Scientist: The target is stAR-related lipid transfer protein 6-like, from Enteropneusta: MADYKAIAGETIRIVLNYVDDDEWTVHKTTKEGKVSYKKSREWDGYVYRIDTTMDCSPRTAQEIVFNKDKHLKWNKNQKEITILKTIEEGCEVRHSSSPSAMMGLISPRDFCNIFGTASFPEKDLIIVYYQTVQYETCPPRDKYVRAINYPSGTVIFPIEGEPDKCKAVVITQFDAKLRPKSLAEKFYPSVLLEYGMAMRKGAVTCA

The starting nanobody, numbered sequentially, is: DVQLQASGGGSVQAGGSLRLSCVASQNIFKAINMGWYRQVPGSQRERVALIRNKATSYAGSVEGRFTISRDNAKNSIYLQMNNLKPEDSAVYYCRARDINDYWGQGTQVTVSS

Predicted starting complex, target first:
């Protein structure tokens, strides 16, 4: 069995380093959010960044991102989430699946991830983090294309003087096994902007 | 439109101190990341210090010598630079990063041996 505490710590470190990184290539900026990308340090592909604000407290933001039932209400890219193991409070091994896309032309994907959350008062942030792990009772299945999440997360920052608002930075990197990669990568920024908008709406509708 | 105005640069002898200031023209101090960057001609701009709310981080080359701080009432961040070395000579820029990305014009720091 993997050392899930060590994996969680490394995931958090990698994500927070990306939050502080410079030299992102901006794809699109709107009033509600910004999507950027750069070459990943963890795999042969890109890491994506979404900057947005949420009209909810930091704790509510944490809840709607971490809680599986609330997450499913706003995230259209996921169909089912099953908790396979609770490592400790706020840290789980999860199986999740996507719906098929393009009228069945894109087969559903699944993920086997460590998925957790932590608060760092000394850093004035909350994180919901995840990455793909190997788990004995979660082998690849014929029903799905097994995808990979490289170290990823949503980092939530309070806004001074505005307890009912927060800022969120999503760092996400994944191989959805769509090929060719260069064509798939042309779609991801738009999908991620929609994800950020859905998360913003979830802050109000799913709280 | 938001403008950042960096000031406080100048010439000092090695071992000396300077305090840089960066004042925003509008209240942007709800931005997540504020920071100081520096650039020597012919090189890429490098990060010197960041502040997120109360959390700070520093480049290894300045840790222990530089201190970033913020004063939200004055829409300002500061960089206290102590024990300056010739290698610290550069144009220093302040930055505020949120959904929008704002840069100051820069202030020259020159440290002579």
């Amino acid at each position: 069995m993997a050392d899930y505490k060590a994996i969680a710590g490394e995931t958090i470190r990698i994500v927070l380093n990306y939050v502080d990184d410079d030299e992102w290539t901006v794809h699109k900026t709107t009033k509600e959010g910004k999507v950027s990308y750069k070459k990943s340090r963890e795999w042969d592909g890109y890491v994506y960044r979404i900057d947005t604000t949420m009209d909810c407290s930091p704790r509510t933001a944490q809840e709607i991102v971490f809680n599986k039932d609330k997450h499913l209400k706003w995230n259209k890219n996921q169909k089912e989430i099953t908790i396979l193991k609770t490592i400790e409070e706020g840290c789980e091994v999860r199986h999740s699946s996507s719906p098929s896309a393009m009228m069945g032309l894109i087969s559903p994907r699944d993920f086997c991830n460590i998925f957790g959350t932590a608060s760092f008062p000394e850093k004035d942030l909350i994180i919901v983090y995840y990455q793909t792990v190997q788990y004995e009772t979660c082998p690849p299945r014929d029903k799905y294309v097994r995808a990979i999440n490289y170290p990823s997360g949503t980092v939530i920052f309070p806004i001074e003087g505005e307890p009912d608002k927060c800022k969120a930075v999503v760092i996400t990197q994944f191989d959805a096994k769509l090929r060719p990669k260069s064509l798939a990568e042309k779609f991801y920024p738009s999908v991620l902007l929609e994800y950020g908008m859905a998360m913003r709406k979830g802050a109000v509708t799913c709280a | 439109d938001v403008q950042l105005q960096a000031s406080g640069g100048g010439s000092v002898q090695a071992g000396g101190s300077l305090r840089l200031s960066c004042v925003a023209s509008q209240n942007i101090f709800k931005a997540i990341n504020m920071g100081w960057y520096r650039q020597v001609p012919g090189s890429q701009r490098e990060r010197v210090a960041l502040i997120r709310n109360k959390a700070t981080s520093y480049a290894g080359s300045v840790e222990g010598r530089f201190t970033i701080s913020r004063d939200n009432a004055k829409n300002s961040i500061y960089l206290q630079m102590n024990n300056l070395k010739p290698e610290d000579s550069a144009v220093y820029y302040c930055r505020a990063r949120d959904i929008n990305d704002y840069w100051g014009q820069g202030t020259q720091v020159t440290v002579s041996s």

Colleague: All structures and binding outcomes here are computed predictions, and none has been measured.

Scientist: The first nanobody mutant has isoleucine 32 to serine, asparagine 33 to serine, leucine 50 to isoleucine and arginine 95 to tyrosine. Ile32 rests on the target's Phe157 and Lys167, Asn33 grazes its Val19, Asp20 and Arg49, Leu50 meets its Asp20, and Arg95 pairs with its Asp22. How does affinity change?

Colleague: Predicted affinity falls sharply, with no reliable pose. Losing hydrophobic packing and a salt bridge could explain it.

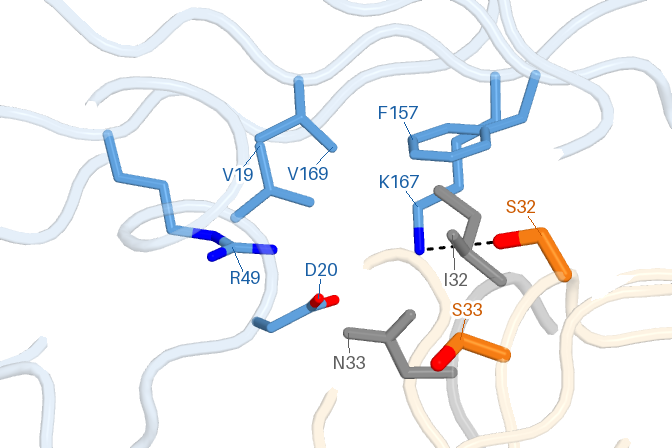
Isoleucine 32 and asparagine 33 to serine near target Asp20 and Phe157, with old side chains gray, new ones orange and target residues blue. Only one of the repeated predictions is pictured each time, with dashes for its possible hydrogen bonds; the discussion ignores those that don't recur across predictions.

Scientist: Arg97, in CDR3, hydrogen-bonds to the target's Val19 and Asp21 backbone, near its like-charged Arg49. Which way does affinity move with arginine 97 to histidine?

Colleague: Downward, in the prediction, and the pose is uncertain. Histidine is probably too short for those bonds.

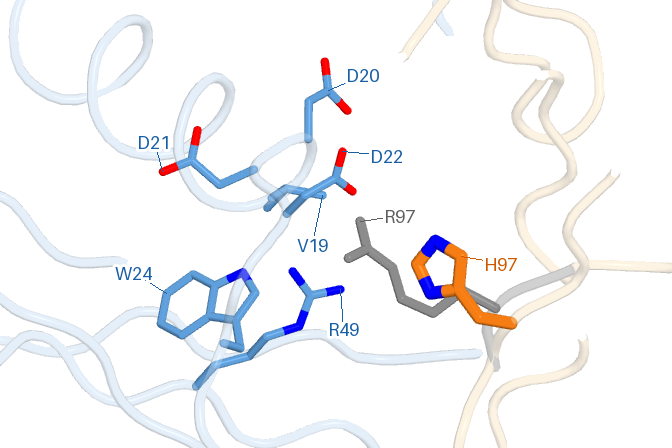
Arginine 97 to histidine near target Val19, Asp21 and Arg49.

Scientist: Take isoleucine 32 to leucine, arginine 52 to alanine, alanine 55 to leucine and aspartate 101 to tyrosine. Ile32 and Arg52 contact the target's Phe157, Arg52 pairs with its Asp20, Ala55 meets its Lys123, and Asp101 brushes its Lys34. Should affinity increase?

Colleague: No, a large decrease is expected, without a dependable pose. Removing Arg52's charge and packing is one possible cause.

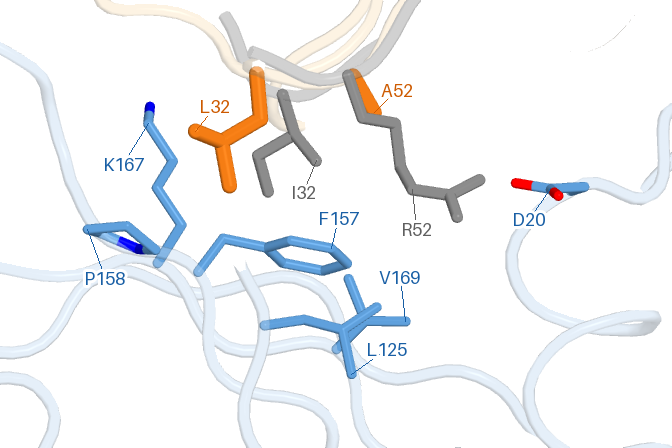
Arginine 52 to alanine and isoleucine 32 to leucine, overlaid on the baseline pose near target Asp20 and Phe157.

Scientist: Is arginine 97 to histidine worth keeping with asparagine 53 to histidine and asparagine 100 to proline? Asn53 contacts the target's Asp124 and Pro158 backbone; Asn100 grazes its Thr29.

Colleague: No, predicted binding declines and placement is uncertain. His97 already hurts alone, so this says little about its companions.

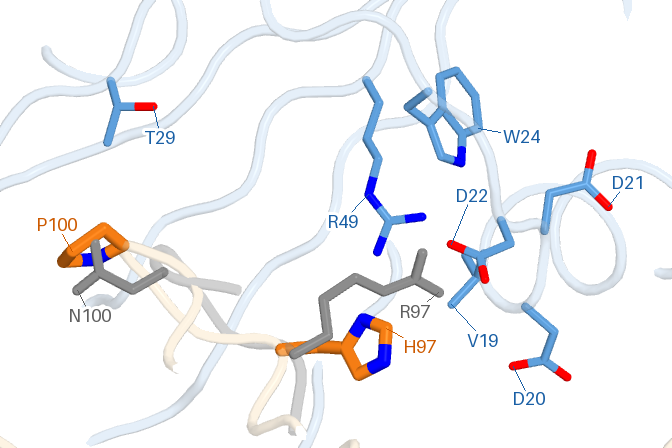
Arginine 97 to histidine and asparagine 100 to proline near target Asp21 and Thr29.

Scientist: Do isoleucine 32 to phenylalanine, asparagine 53 to glycine, serine 57 to isoleucine and asparagine 100 to aspartate improve complementarity? Ser57 has no stable contact; the others sit as before.

Colleague: No, modelled binding is about unchanged, so the baseline stays. Phe32 adds the target's Val19 and Val169, Ile57 reaches its Asp20, and Asp100 brushes its Thr29 and Lys34. But Gly53 hardly meets the target's Asp124, and binder Lys30 leaves target Ile159. Gains and losses may cancel.

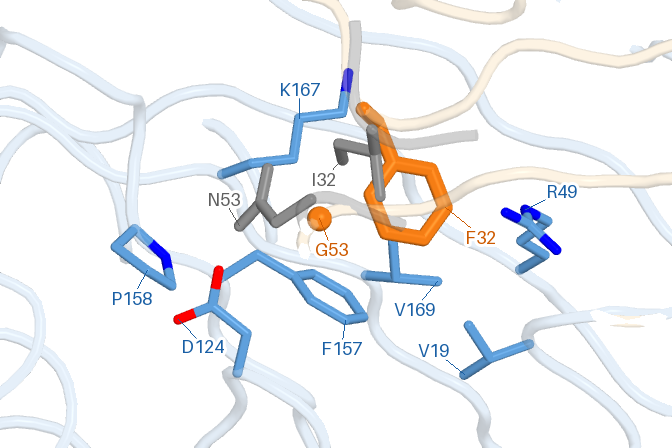
Isoleucine 32 to phenylalanine and asparagine 53 to glycine near target Phe157, Val169 and Asp124.

Scientist: Leu50, in CDR2, lies against the target's Asp20. Does leucine 50 to serine improve or worsen binding?

Colleague: It worsens predicted binding, leaving no trustworthy pose. Serine probably fills too little of leucine's space.

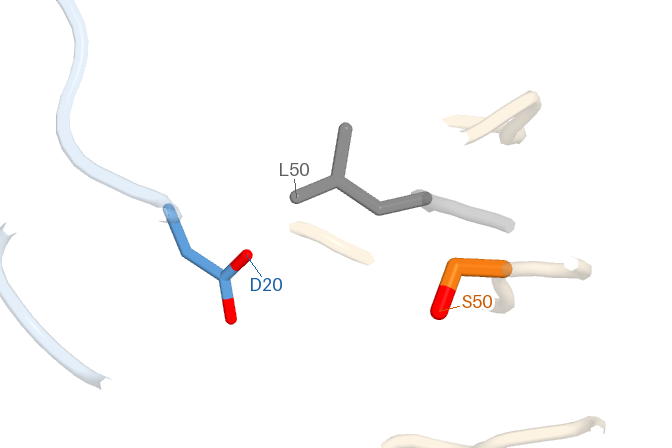
Leucine 50 to serine beside target Asp20.

Scientist: Now arginine 52 to asparagine, alanine 55 to tryptophan, arginine 97 to tryptophan and aspartate 98 to tyrosine. The arginines hold the target's Val19 to Asp21 stretch, Ala55 meets its Lys123, and Asp98 pairs with its Lys167. What happens?

Colleague: Predicted affinity drops steeply, with no convincing pose. Two salt bridges lose their charges, and three aromatic rings may crowd the interface.

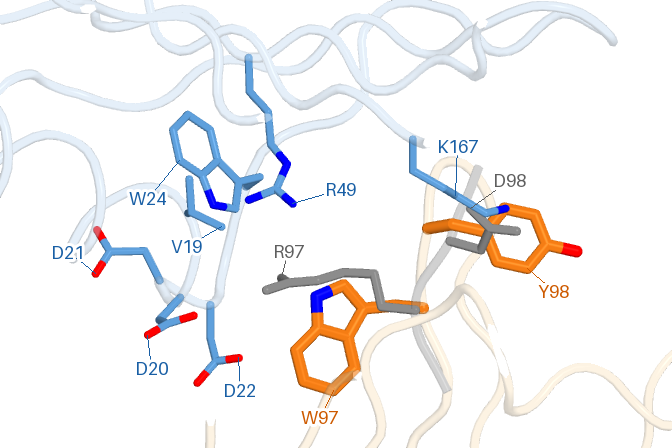
Arginine 97 to tryptophan and aspartate 98 to tyrosine, overlaid on the baseline pose near target Asp21 and Lys167.

Scientist: Back beside the target's Asp20, where does leucine 50 to glutamate take affinity?

Colleague: Far downward, as modelled, and no pose is reliable. Beyond losing hydrophobic packing, it probably sets two repelling carboxylates together.

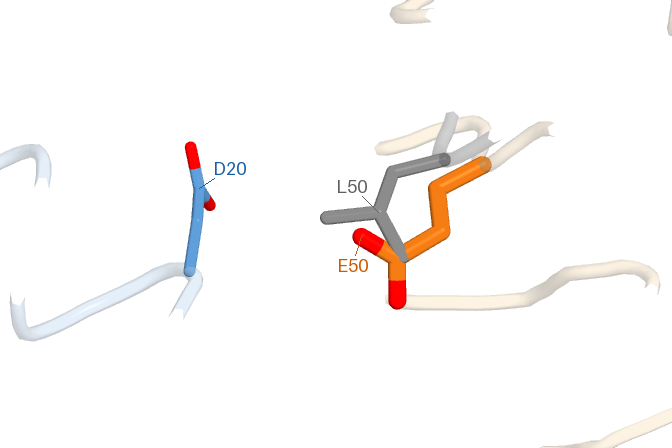
Leucine 50 to glutamate beside target Asp20.

Scientist: Consider alanine 55 to glycine, aspartate 98 to glutamate and asparagine 100 to proline, where the old residues meet the target's Lys123, Lys167 and Thr29 respectively. Should affinity increase?

Colleague: Yes, an increase is expected, and this becomes the baseline. Glu98 keeps the salt bridge and makes a backbone hydrogen bond to the target's Lys34, while binder Ile99 loses one. Gly55 and Pro100 make no lasting contact, but may reshape their loops: binder Ile32 gains target Val169, binder Asn33 bonds to target Asp20, and binder Lys54 packs against target Lys123.

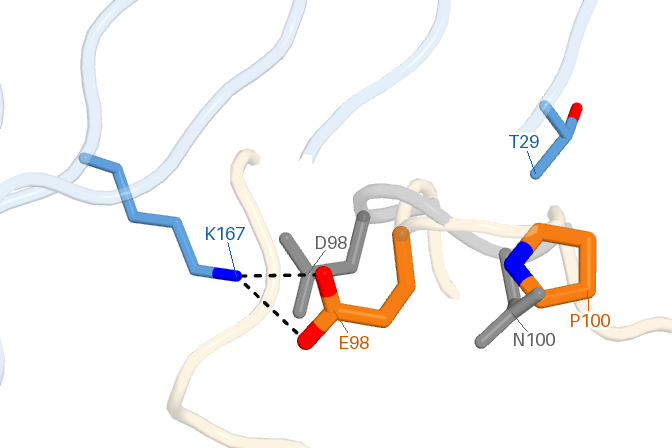
Aspartate 98 to glutamate and asparagine 100 to proline near target Lys167 and Thr29.

Scientist: Glu98 now holds the target's Lys34 and Lys167. Is glutamate 98 to aspartate worth keeping?

Colleague: Yes, predicted binding improves, making this the baseline. Both bonds persist, so contacts don't explain the gain. It does suggest the previous improvement came from Gly55, Pro100 or both.

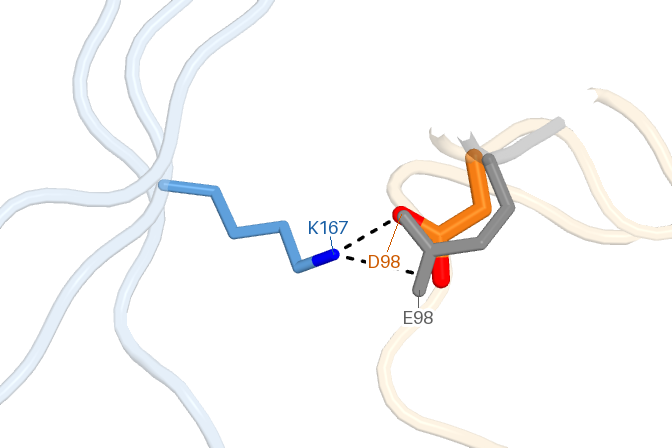
Glutamate 98 to aspartate beside target Lys167.

Scientist: Next come isoleucine 32 to tryptophan, asparagine 33 to isoleucine, lysine 54 to tyrosine and aspartate 101 to tryptophan. Ile32 sits against the target's Phe157, Lys167 and Val169, Asn33 bonds to its Asp20, Lys54 lines its Glu122 to Asp124, and Asp101 now pairs with its Lys34. Does the fit improve?

Colleague: No, computed binding worsens greatly, without a credible pose. Added bulk and lost polar contacts could both contribute.

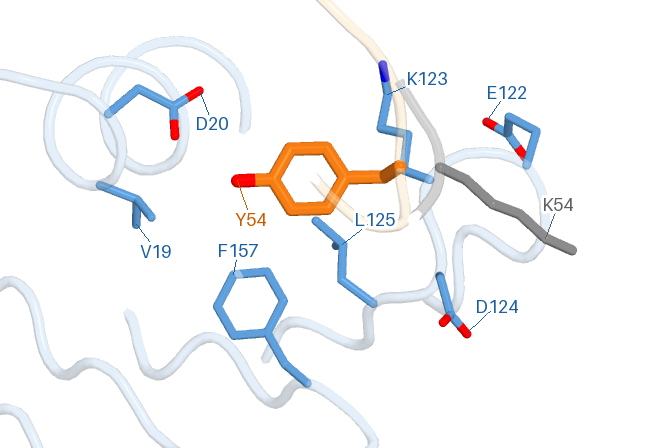
Lysine 54 to tyrosine, overlaid on the baseline pose near target Glu122, Lys123 and Asp124.

Scientist: Do asparagine 33 to leucine, arginine 52 to histidine and aspartate 98 to tryptophan help or hurt? Asn33 and Arg52 engage the target's Asp20, and Asp98 its Lys34 and Lys167.

Colleague: They hurt predicted binding badly, and the pose is unresolved. Giving up two salt bridges seems the likeliest cause.

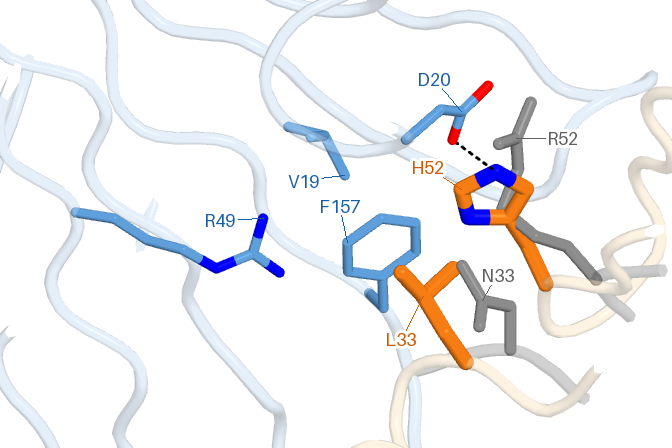
Arginine 52 to histidine and asparagine 33 to leucine near target Asp20 and Phe157.

Scientist: In this baseline, Arg97 adds a salt bridge with the target's Asp22 to its backbone bonds. Describe the effect of arginine 97 to histidine here.

Colleague: Predicted affinity falls. His97 only grazes the target's Lys34, Arg49 and Asp51, and binder Asn53 stops packing against target Asp124. Arginine's reach and charge apparently outweigh any repulsion from the target's Arg49.

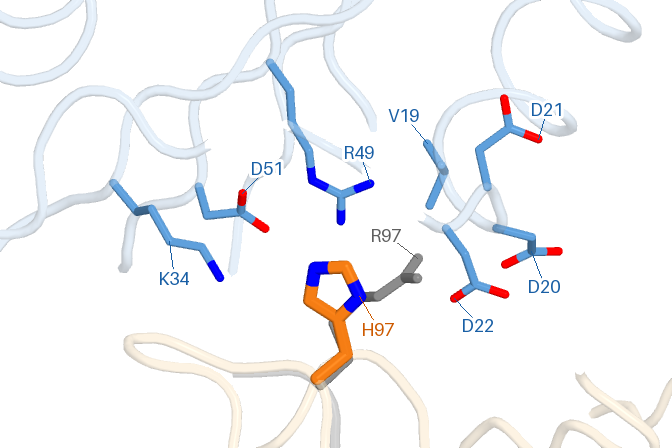
Arginine 97 to histidine among target Asp21, Asp22, Lys34 and Arg49.

Scientist: Asp101 pairs with the target's Lys34. Which way does aspartate 101 to tyrosine alone move affinity?

Colleague: Steeply downward, by prediction, with no dependable pose. A bulky neutral ring cannot replace that charge pairing, which probably anchors CDR3.

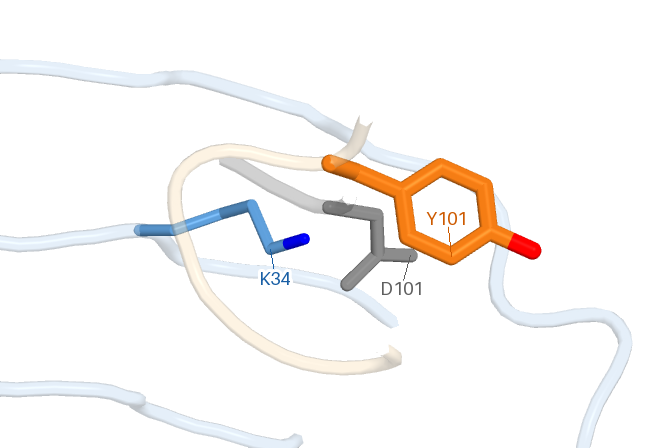
Aspartate 101 to tyrosine beside target Lys34.

Scientist: Would arginine 52 to isoleucine, arginine 95 to asparagine and aspartate 98 to histidine raise affinity? The old residues pair with the target's Asp20, Asp22 and Lys167 respectively.

Colleague: No, a large decrease is expected, and placement is uncertain. Three salt bridges go together, so their individual worth is unclear.

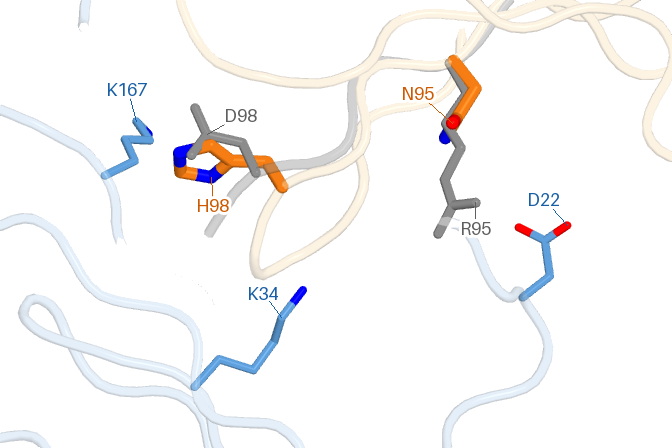
Aspartate 98 to histidine and arginine 95 to asparagine, overlaid on the baseline pose near target Lys167 and Asp22.

Scientist: Are asparagine 53 to glycine, lysine 54 to arginine and aspartate 98 to tyrosine worth adopting? Asn53 hydrogen-bonds to the target's Asp124, Lys54 lies alongside, and Asp98 pairs with its Lys167.

Colleague: No, predicted binding declines severely, with no settled pose. Gly53 appears in an earlier neutral mutant and Arg54 keeps its charge, so Tyr98 is the main suspect.

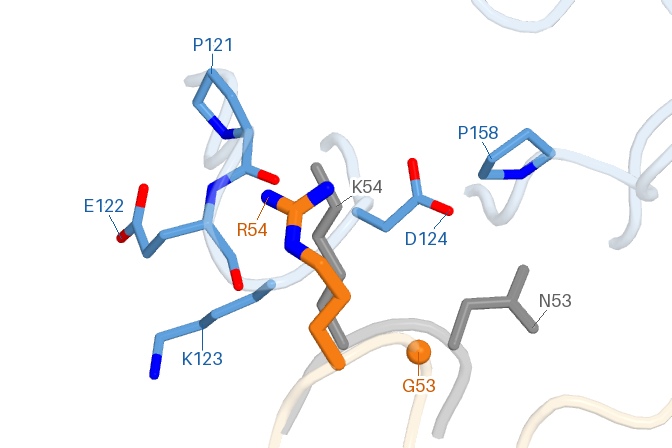
Lysine 54 to arginine and asparagine 53 to glycine, overlaid on the baseline pose near target Glu122 and Asp124.

Scientist: Do asparagine 33 to serine, asparagine 53 to histidine, serine 57 to threonine and tyrosine 58 to isoleucine improve complementarity? The asparagines bond to the target's Asp20 and Asp124 respectively; the others lack stable contacts.

Colleague: Yes, modelled binding improves greatly, and all four carry forward. His53 keeps the bond to the target's Asp124, while Ser33, Thr57 and Ile58 make no persistent contact. Binder Lys30 loses a backbone bond to target Lys167, and binder Ile32 leaves target Val169. The contacts don't explain the gain, and no single edit can be credited.

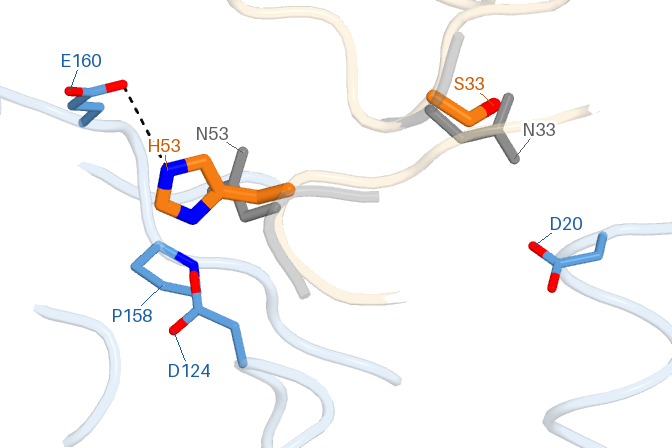
Asparagine 53 to histidine and asparagine 33 to serine near target Asp124 and Asp20.

Scientist: Which design is best overall?

Colleague: That one, predicted to bind far better than the start, with a confidently modelled interface. It carries Ser33, His53, Gly55, Thr57, Ile58 and Pro100: DVQLQASGGGSVQAGGSLRLSCVASQNIFKAISMGWYRQVPGSQRERVALIRHKGTTIAGSVEGRFTISRDNAKNSIYLQMNNLKPEDSAVYYCRARDIPDYWGQGTQVTVSS

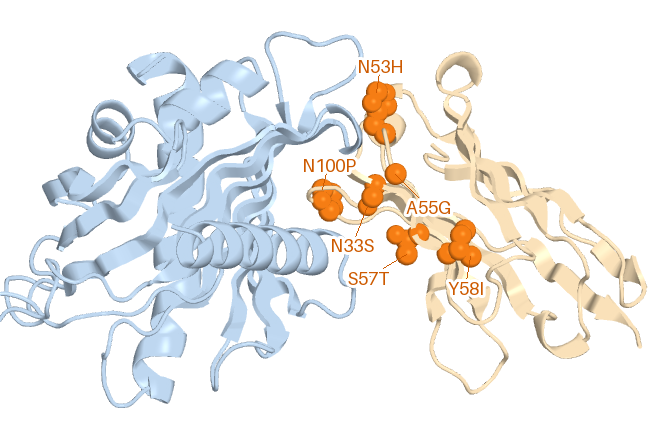
The final complex, with the target pale blue, the binder pale orange and side chains differing from the start as orange spheres.

Scientist: What does this target want from a binder?

Colleague: The predictions favor matched charges. The target's Asp20 and Asp22 take the binder's Arg47, Arg52, Arg95 and Arg97, supported by Tyr37, while its Lys167 and Lys34 take the binder's Asp98 and Asp101. Single edits support arginine at 97, leucine at 50, aspartate at 101, and aspartate over glutamate at 98; evidence elsewhere is less direct.

The modelled interface also keeps hydrophobic Ile32 against target Phe157, Ile99 against target Thr52, and a hydrogen-bonding residue at 53 facing target Asp124. The predictions argue against a small polar or acidic residue at 50, shortening Arg97, and trading salt bridges for aromatic bulk. They favor keeping that charged core and varying the loop positions around it.